Side-chain swaps in a minibinder against beta-lactamase OXA-11

The target is beta-lactamase OXA-11 from Pseudomonas aeruginosa.

Target sequence: SITENTSWNKEFSAEAVNGVFVLCKSSSKSCATNDLARASKEYLPASTFKIPNAIIGLETGVIKNEHQVFKWDGKPRAMKQWERDLTLRGAIQVSAVPVFQQIAREVGEVRMQKYLKKFSYGSQNISGGIDKFWLEDQLRISAVNQVEFLESLYLNKLSASKENQLIVKEALVTEAAPEYLVHSKTGFSGVGTESNPGVAWWVGWVEKETEVYFFAFNMDIDNESKLPLRKSIPTKIMESEGIIGG

Starting binder sequence: SMLAEIEYLMSMLDPDDEIDRKNLDIVRHFLRLGRTERTLRRIIAVLKYFLWRKENRGIPVLF

Modelled complex:
Amino acid sequence: SITENTSWNKEFSAEAVNGVFVLCKSSSKSCATNDLARASKEYLPASTFKIPNAIIGLETGVIKNEHQVFKWDGKPRAMKQWERDLTLRGAIQVSAVPVFQQIAREVGEVRMQKYLKKFSYGSQNISGGIDKFWLEDQLRISAVNQVEFLESLYLNKLSASKENQLIVKEALVTEAAPEYLVHSKTGFSGVGTESNPGVAWWVGWVEKETEVYFFAFNMDIDNESKLPLRKSIPTKIMESEGIIGG
Amino acid sequence: SMLAEIEYLMSMLDPDDEIDRKNLDIVRHFLRLGRTERTLRRIIAVLKYFLWRKENRGIPVLF
């Protein structure tokens, strides 16, 4: 079940941000969101797609194992941190788009379509091109569907081996503290215009001693300087809920 | 075994290094919470994260 918590809207309005936060507590299977309508609206996943792409790469054998090194071909890339050899974890942590574009090309359209269907991943529409369908307006996914997908991954219930799901979950750790562990991934489609803005994402889960909280946040973005808000807004909400560090 | 893997991964952190020492303290805290499969897998995930960060200090991350 999903209920609306309009008190969270103050964190959005304080920053003049149009967006949505979906937060689900695993033990009660209950979810809350600031905006029921937007929670189900679909957006480009951008780099959050690296999560299913990595699983599919491992399942098809395109990624051999967690220790595989993706060699840099020496050609310039958009980010300096991408201009190096990277492991799977490294490519996820620095969000190395070219690495994942090559993985998708090697997986190929037939296998990619098969797995997105098995994962019930968003629109499942990859017609925009095998190496760009998650970056352009063909594949779309809602915040609710992100949480559903992440919960399945957490529980090893995706149609992939337990081993490959564990490899990807390990690569998603982004924060460790005495009281909680965060697995997460950001996404950013680029800025748009005021009338047709881009989308910025933060999705993942927080593990506590006896509870797991799954979350998905997205926001409209028309100015790159607002990008940090994709983490700060959901962080403030989770702090106010007692989920992460005080 | 998972315990053997944890021991190995912990041995790669240097207790005389300030960052590694703080990270080892977090691992020890998780170990005190229990030794279930879930807890041990969580510890392995955390250790692999700490070791990746150790090997990549100074590199900007955009996750």

All structures and binding outcomes here are computed predictions, not experimental measurements.

Step 1 gives the binder phenylalanine in place of Arg41, glutamate in place of Trp52 and asparagine in place of Phe63. It is predicted to bind far worse than the starting design, which remains the reference, meaning the best so far. Glu52 forms a salt bridge with target Arg89 but gives up the indole's packing against Gly90 and Gln93. Asn63 only grazes target Gln93, where Phe63 packed. Lost aromatic packing is a plausible cause, though no swap is isolated.

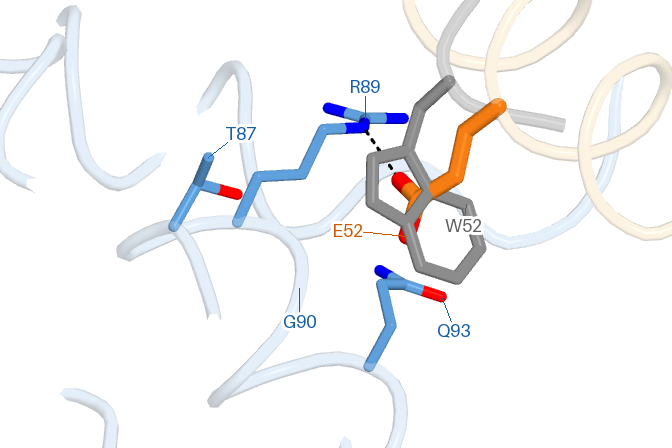
Glutamate in place of Trp52 near target Arg89, Gly90 and Gln93, with the old side chain gray, the new orange and target residues blue. In every panel, a dashed line is a polar contact in that particular model; only those that persist from model to model count as bonds in the text.

Step 2 tries alanine in place of His29, valine in place of Ile59 and proline in place of Val61. Predicted binding is about the same, so the reference stays. Ala29 loses the hydrogen bond to the target's Pro178 backbone, Val59 shifts from target Arg84 to Gln81, and position 61 remains peripheral. The histidine's bond appears dispensable.

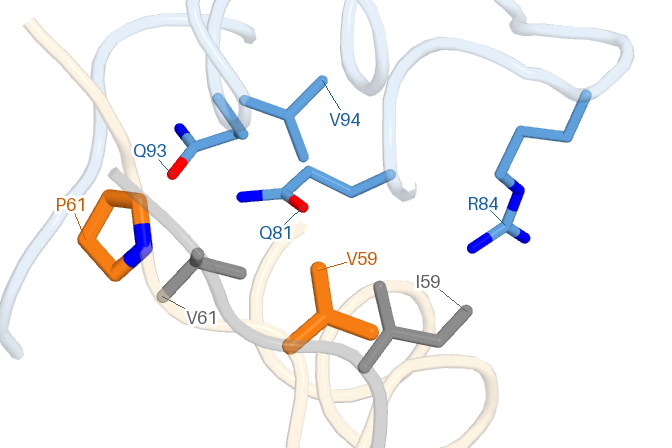
Valine in place of Ile59 and proline in place of Val61, near target Gln81, Arg84 and Gln93.

Step 3 puts leucine in place of Arg42, alanine in place of Val46 and phenylalanine in place of Tyr49, all in helix 3. The variant outperforms the reference in silico and replaces it. Leu42 still lies against target Leu181 and Glu207, without the salt bridge, while Ala46 loses most of its packing. Phe49 drops a hydrogen bond but covers the target strand from Val173 to Glu175. Binder Arg38 now reaches target Tyr154 and Glu207, which may help offset the losses.

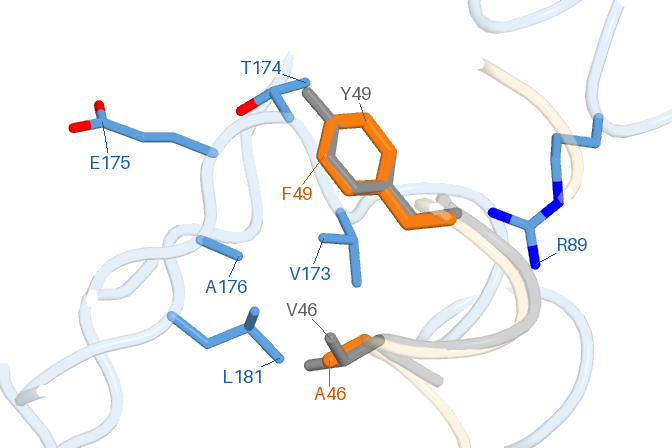
Phenylalanine in place of Tyr49 and alanine in place of Val46, beside target Val173 to Ala176 and Leu181.

Step 4 changes the binder's tail, with glutamate in place of Pro60 and asparagine in place of Phe63. The modelled interface improves slightly, and both swaps carry forward. Glu60 hydrogen-bonds through its backbone to target Gln81. Asn63 bonds to the target backbone at Gln93, Ser184 and Thr186, a setting that suits a small amide. The same asparagine made little contact in step 1, so its fit seems to depend on the rest of the binder.

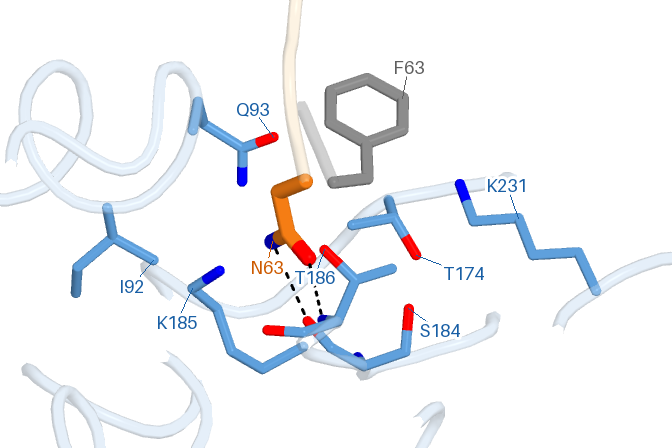
Asparagine in place of Phe63, among target Gln93, Ser184, Lys185 and Thr186.

Step 5 uses glutamine in place of Glu37, threonine in place of Arg38 and isoleucine in place of Phe50. It slightly underperforms in silico and is set aside. Position 37 had little contact to lose. Thr38, however, seems too short to keep arginine's salt bridge with target Glu207 or its hydrogen bonds nearby, and Ile50 loses the ring's contact with target Ala176.

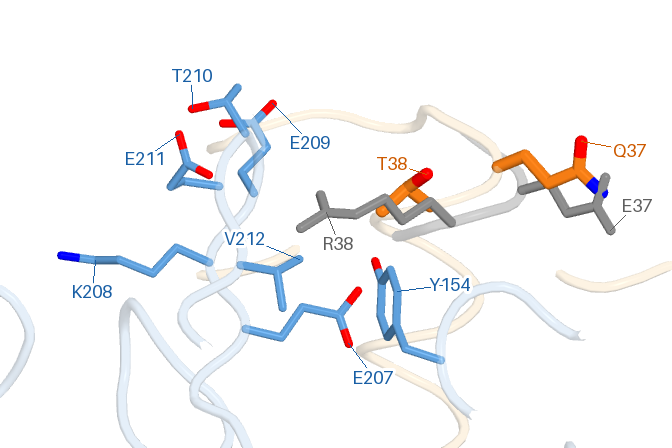
Threonine in place of Arg38 and glutamine in place of Glu37, near target Tyr154, Glu207 and Glu209.

Step 6 brings tryptophan in place of Phe30, arginine in place of Leu42 and isoleucine in place of Ala46. Predicted to bind slightly better, it becomes the reference. Trp30 rests on target Tyr180 and Leu181, and its indole NH, which phenylalanine lacks, can bond to the backbone at Ala177 and Pro178. Ile46 spans target Ala176 and Leu181. Arg42 takes over the bonds to target Tyr154 and Glu207 from binder Arg38, an exchange that may explain why the gain is small.

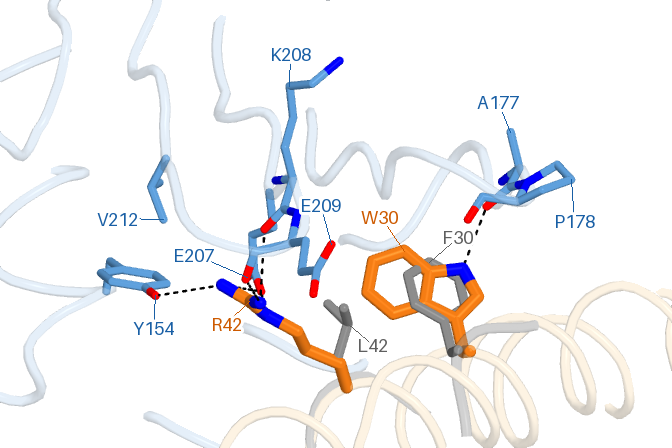
Arginine in place of Leu42 and tryptophan in place of Phe30, with target Tyr154, Ala177, Pro178 and Glu207.

Step 7 tests alanine in place of His29, arginine in place of Leu33 and valine in place of Ile59. The result is level in silico, and nothing is kept. Arg33 gains a salt bridge with target Glu209 and bonds to the Pro178 backbone as His29 did, while Val59 still meets target Arg84. The added charge pair brings no evident net benefit.

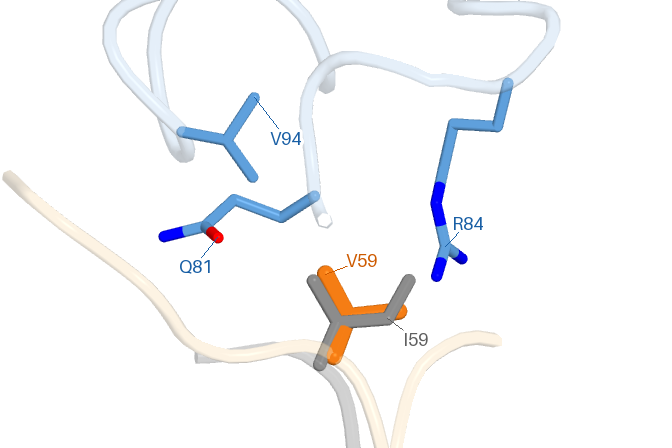
Valine in place of Ile59, near target Gln81, Arg84 and Val94.

Step 8 combines alanine in place of His29, tyrosine in place of Phe49 and valine in place of Ile59. Predicted binding hardly moves, and the reference holds. Tyr49 keeps the ring's packing and adds a hydrogen bond to the target's Thr174 backbone, while binder Asn63 loses its bonds to target Ser184 and Thr186. Either ring seems acceptable at 49.

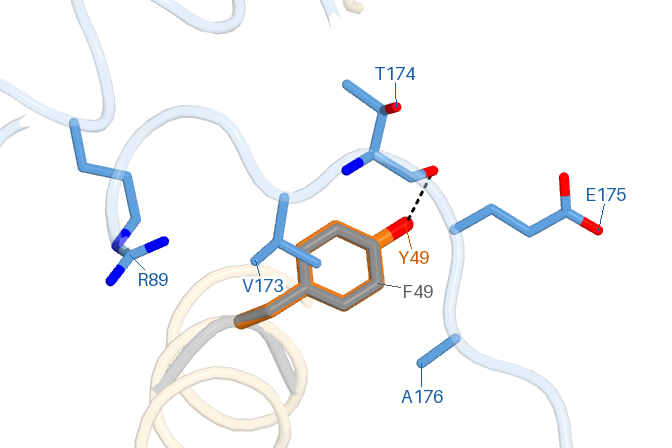
Tyrosine in place of Phe49, along target Val173, Thr174 and Glu175.

Step 9 introduces phenylalanine in place of Ile46, glutamine in place of Lys48 and arginine in place of Glu60. The modelled interface deteriorates sharply, so the swaps are dropped. Lys48 paired with target Glu66 and Glu170, whereas neutral Gln48 hydrogen-bonds to target Arg89. Phe46 keeps the same partners, and Arg60 loses the bond to target Gln81. The missing salt bridges are a likely cause, though the bulkier ring or reversed charge could contribute.

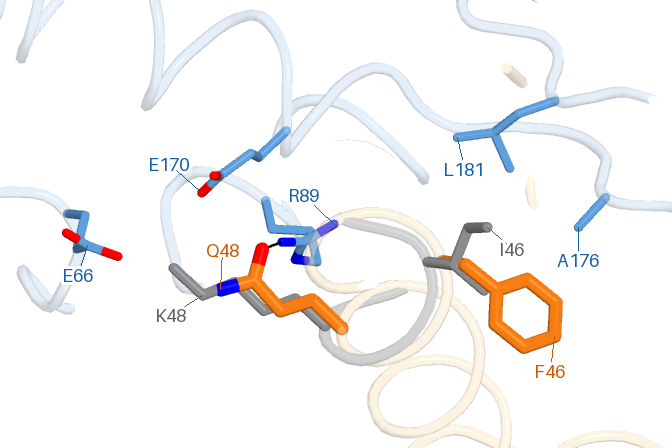
Glutamine in place of Lys48 and phenylalanine in place of Ile46, with target Glu66, Arg89, Glu170 and Leu181.

Step 10 has methionine in place of Ile46 and asparagine in place of Trp52. It roughly ties in silico, leaving the reference unchanged. Met46 preserves the hydrophobic contact with target Ala176 and Leu181. Asn52 keeps target Arg89 but leaves Gly90 and Gln93, suggesting that losing the indole does not by itself explain step 1.

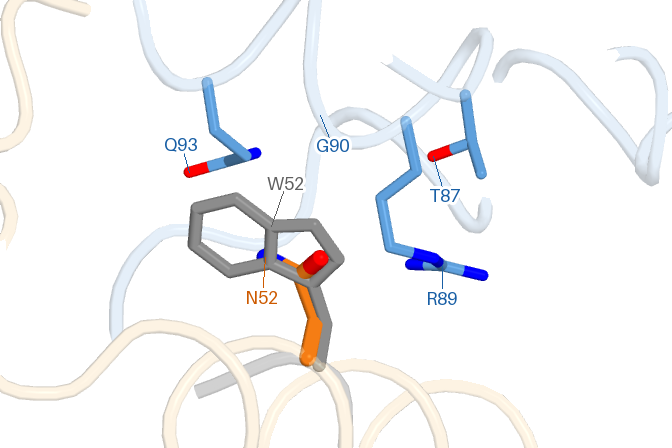
Asparagine in place of Trp52, beside target Arg89, Gly90 and Gln93.

Step 11 puts leucine in place of His29, tyrosine in place of Lys48 and tyrosine in place of Asn63. This variant is predicted to bind far worse and is discarded. Leu29 still touches target Pro178, but the binder shifts position. Tyr48 leans on target Arg89 instead of pairing with the glutamates, and Tyr63 moves to target Met79, Trp82 and Phe188. Again a large loss accompanies the removal of Lys48.

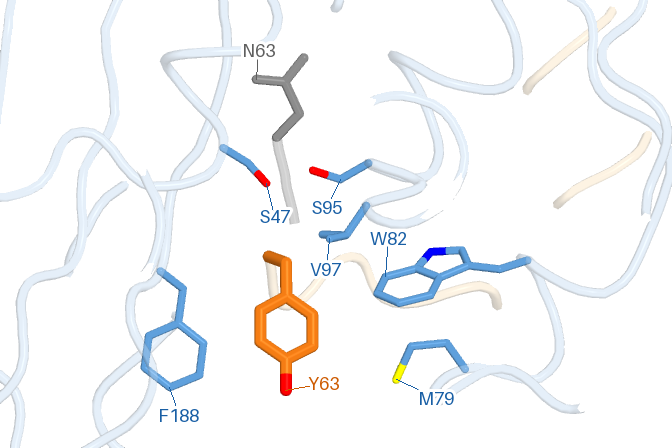
Tyrosine in place of Asn63 near target Met79, Trp82 and Phe188, with the old binder overlaid on the new pose.

Step 12 tries phenylalanine in place of Trp30, valine in place of Ile46 and tyrosine in place of Asn63. It underperforms in silico, so the reference stands. Phe30 loses the indole's hydrogen bonding and its packing on target Tyr180 and Leu181, while Val46 keeps its partners. Tyr63 stays beside target Gln93 but lacks the amide's bonds to the Ser184 and Thr186 backbone. Either loss could account for the decline.

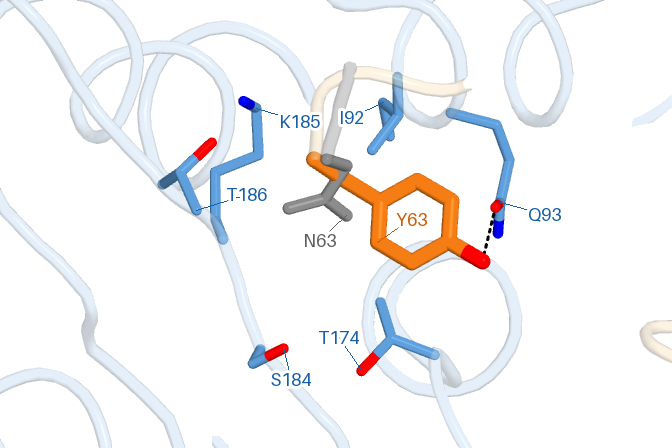
Tyrosine in place of Asn63, among target Gln93, Thr174, Lys185 and Thr186.

Step 13 uses serine in place of Ile26, methionine in place of Phe50 and glutamine in place of Val61. Predicted binding is much worse, and none is retained. Ser26 loses hold of target Ala177 and Pro178, and Met50 of target Ala176. Binder His29 and Trp30 also lose bonds there, while Gln61 gains one to target Gln93. Nonpolar cover of the alanine and proline patch probably matters more than that new bond.

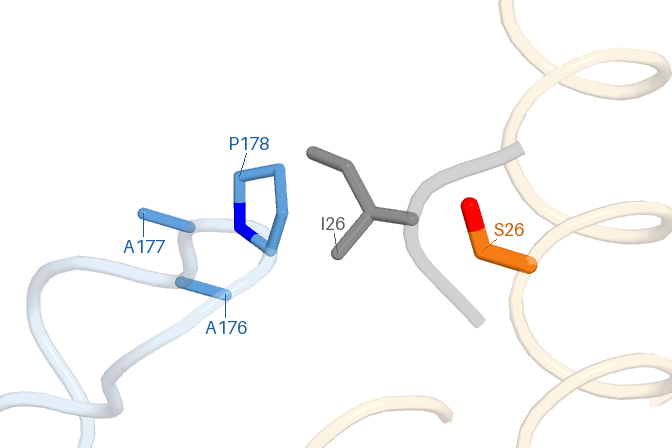
Serine in place of Ile26, facing target Ala176, Ala177 and Pro178.

Step 14 tests glutamine in place of Arg42, tyrosine in place of Phe49 and proline in place of Val61. The modelled interface is about as good, and the reference stays. Gln42 trades the salt bridge with target Glu207 for a hydrogen bond, while binder Arg38 picks up target Tyr154 and Lys208, perhaps compensating. Tyr49 bonds to the target's Thr174 backbone, and Pro61 only brushes target Gln93.

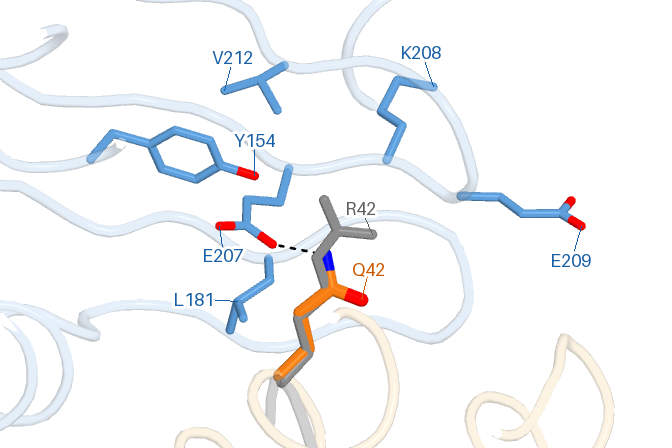
Glutamine in place of Arg42, near target Tyr154, Leu181 and Glu207.

The best design overall comes from step 6: SMLAEIEYLMSMLDPDDEIDRKNLDIVRHWLRLGRTERTLRRIIAILKFFLWRKENRGIEVLN

It has tryptophan in place of Phe30, isoleucine in place of Val46, phenylalanine in place of Tyr49, glutamate in place of Pro60 and asparagine in place of Phe63. It is predicted to bind far better than the start, with a confidently modelled interface.

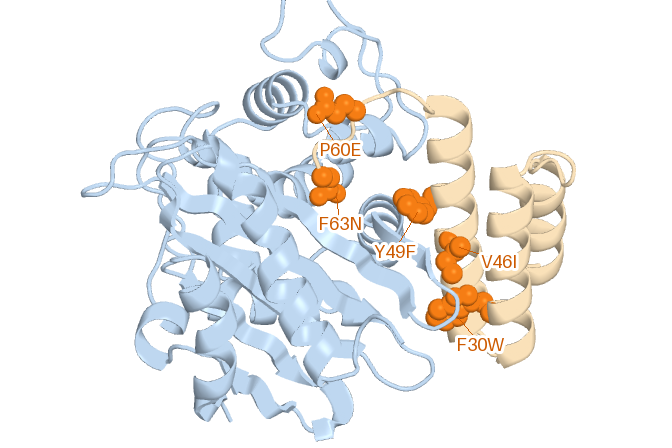
The final complex, with the target pale blue, the binder pale orange and side chains that differ from the start as orange spheres.

The predictions favor nonpolar cover of the target from Val173 to Leu181: binder Ile26, Trp30 with its hydrogen-bonding indole, a side chain such as isoleucine or methionine at 46, and aromatic rings at 49 and 50. They also favor Lys48 facing target Glu66 and Glu170, an arginine at 38 or 42 near target Tyr154 and Glu207, and a tail in which Leu62 packs by target Trp82 while Asn63 bonds to the target backbone. Binder positions 29, 33, 59 and 61 look tolerant, and 52 accepts asparagine.

Because the swaps came in groups, each assignment is an inference. With that caveat, the predictions argue against removing the positive charge at 48, making 26 small and polar while losing the ring at 50, putting tyrosine at 63, or combining Phe41 and Glu52 with Asn63.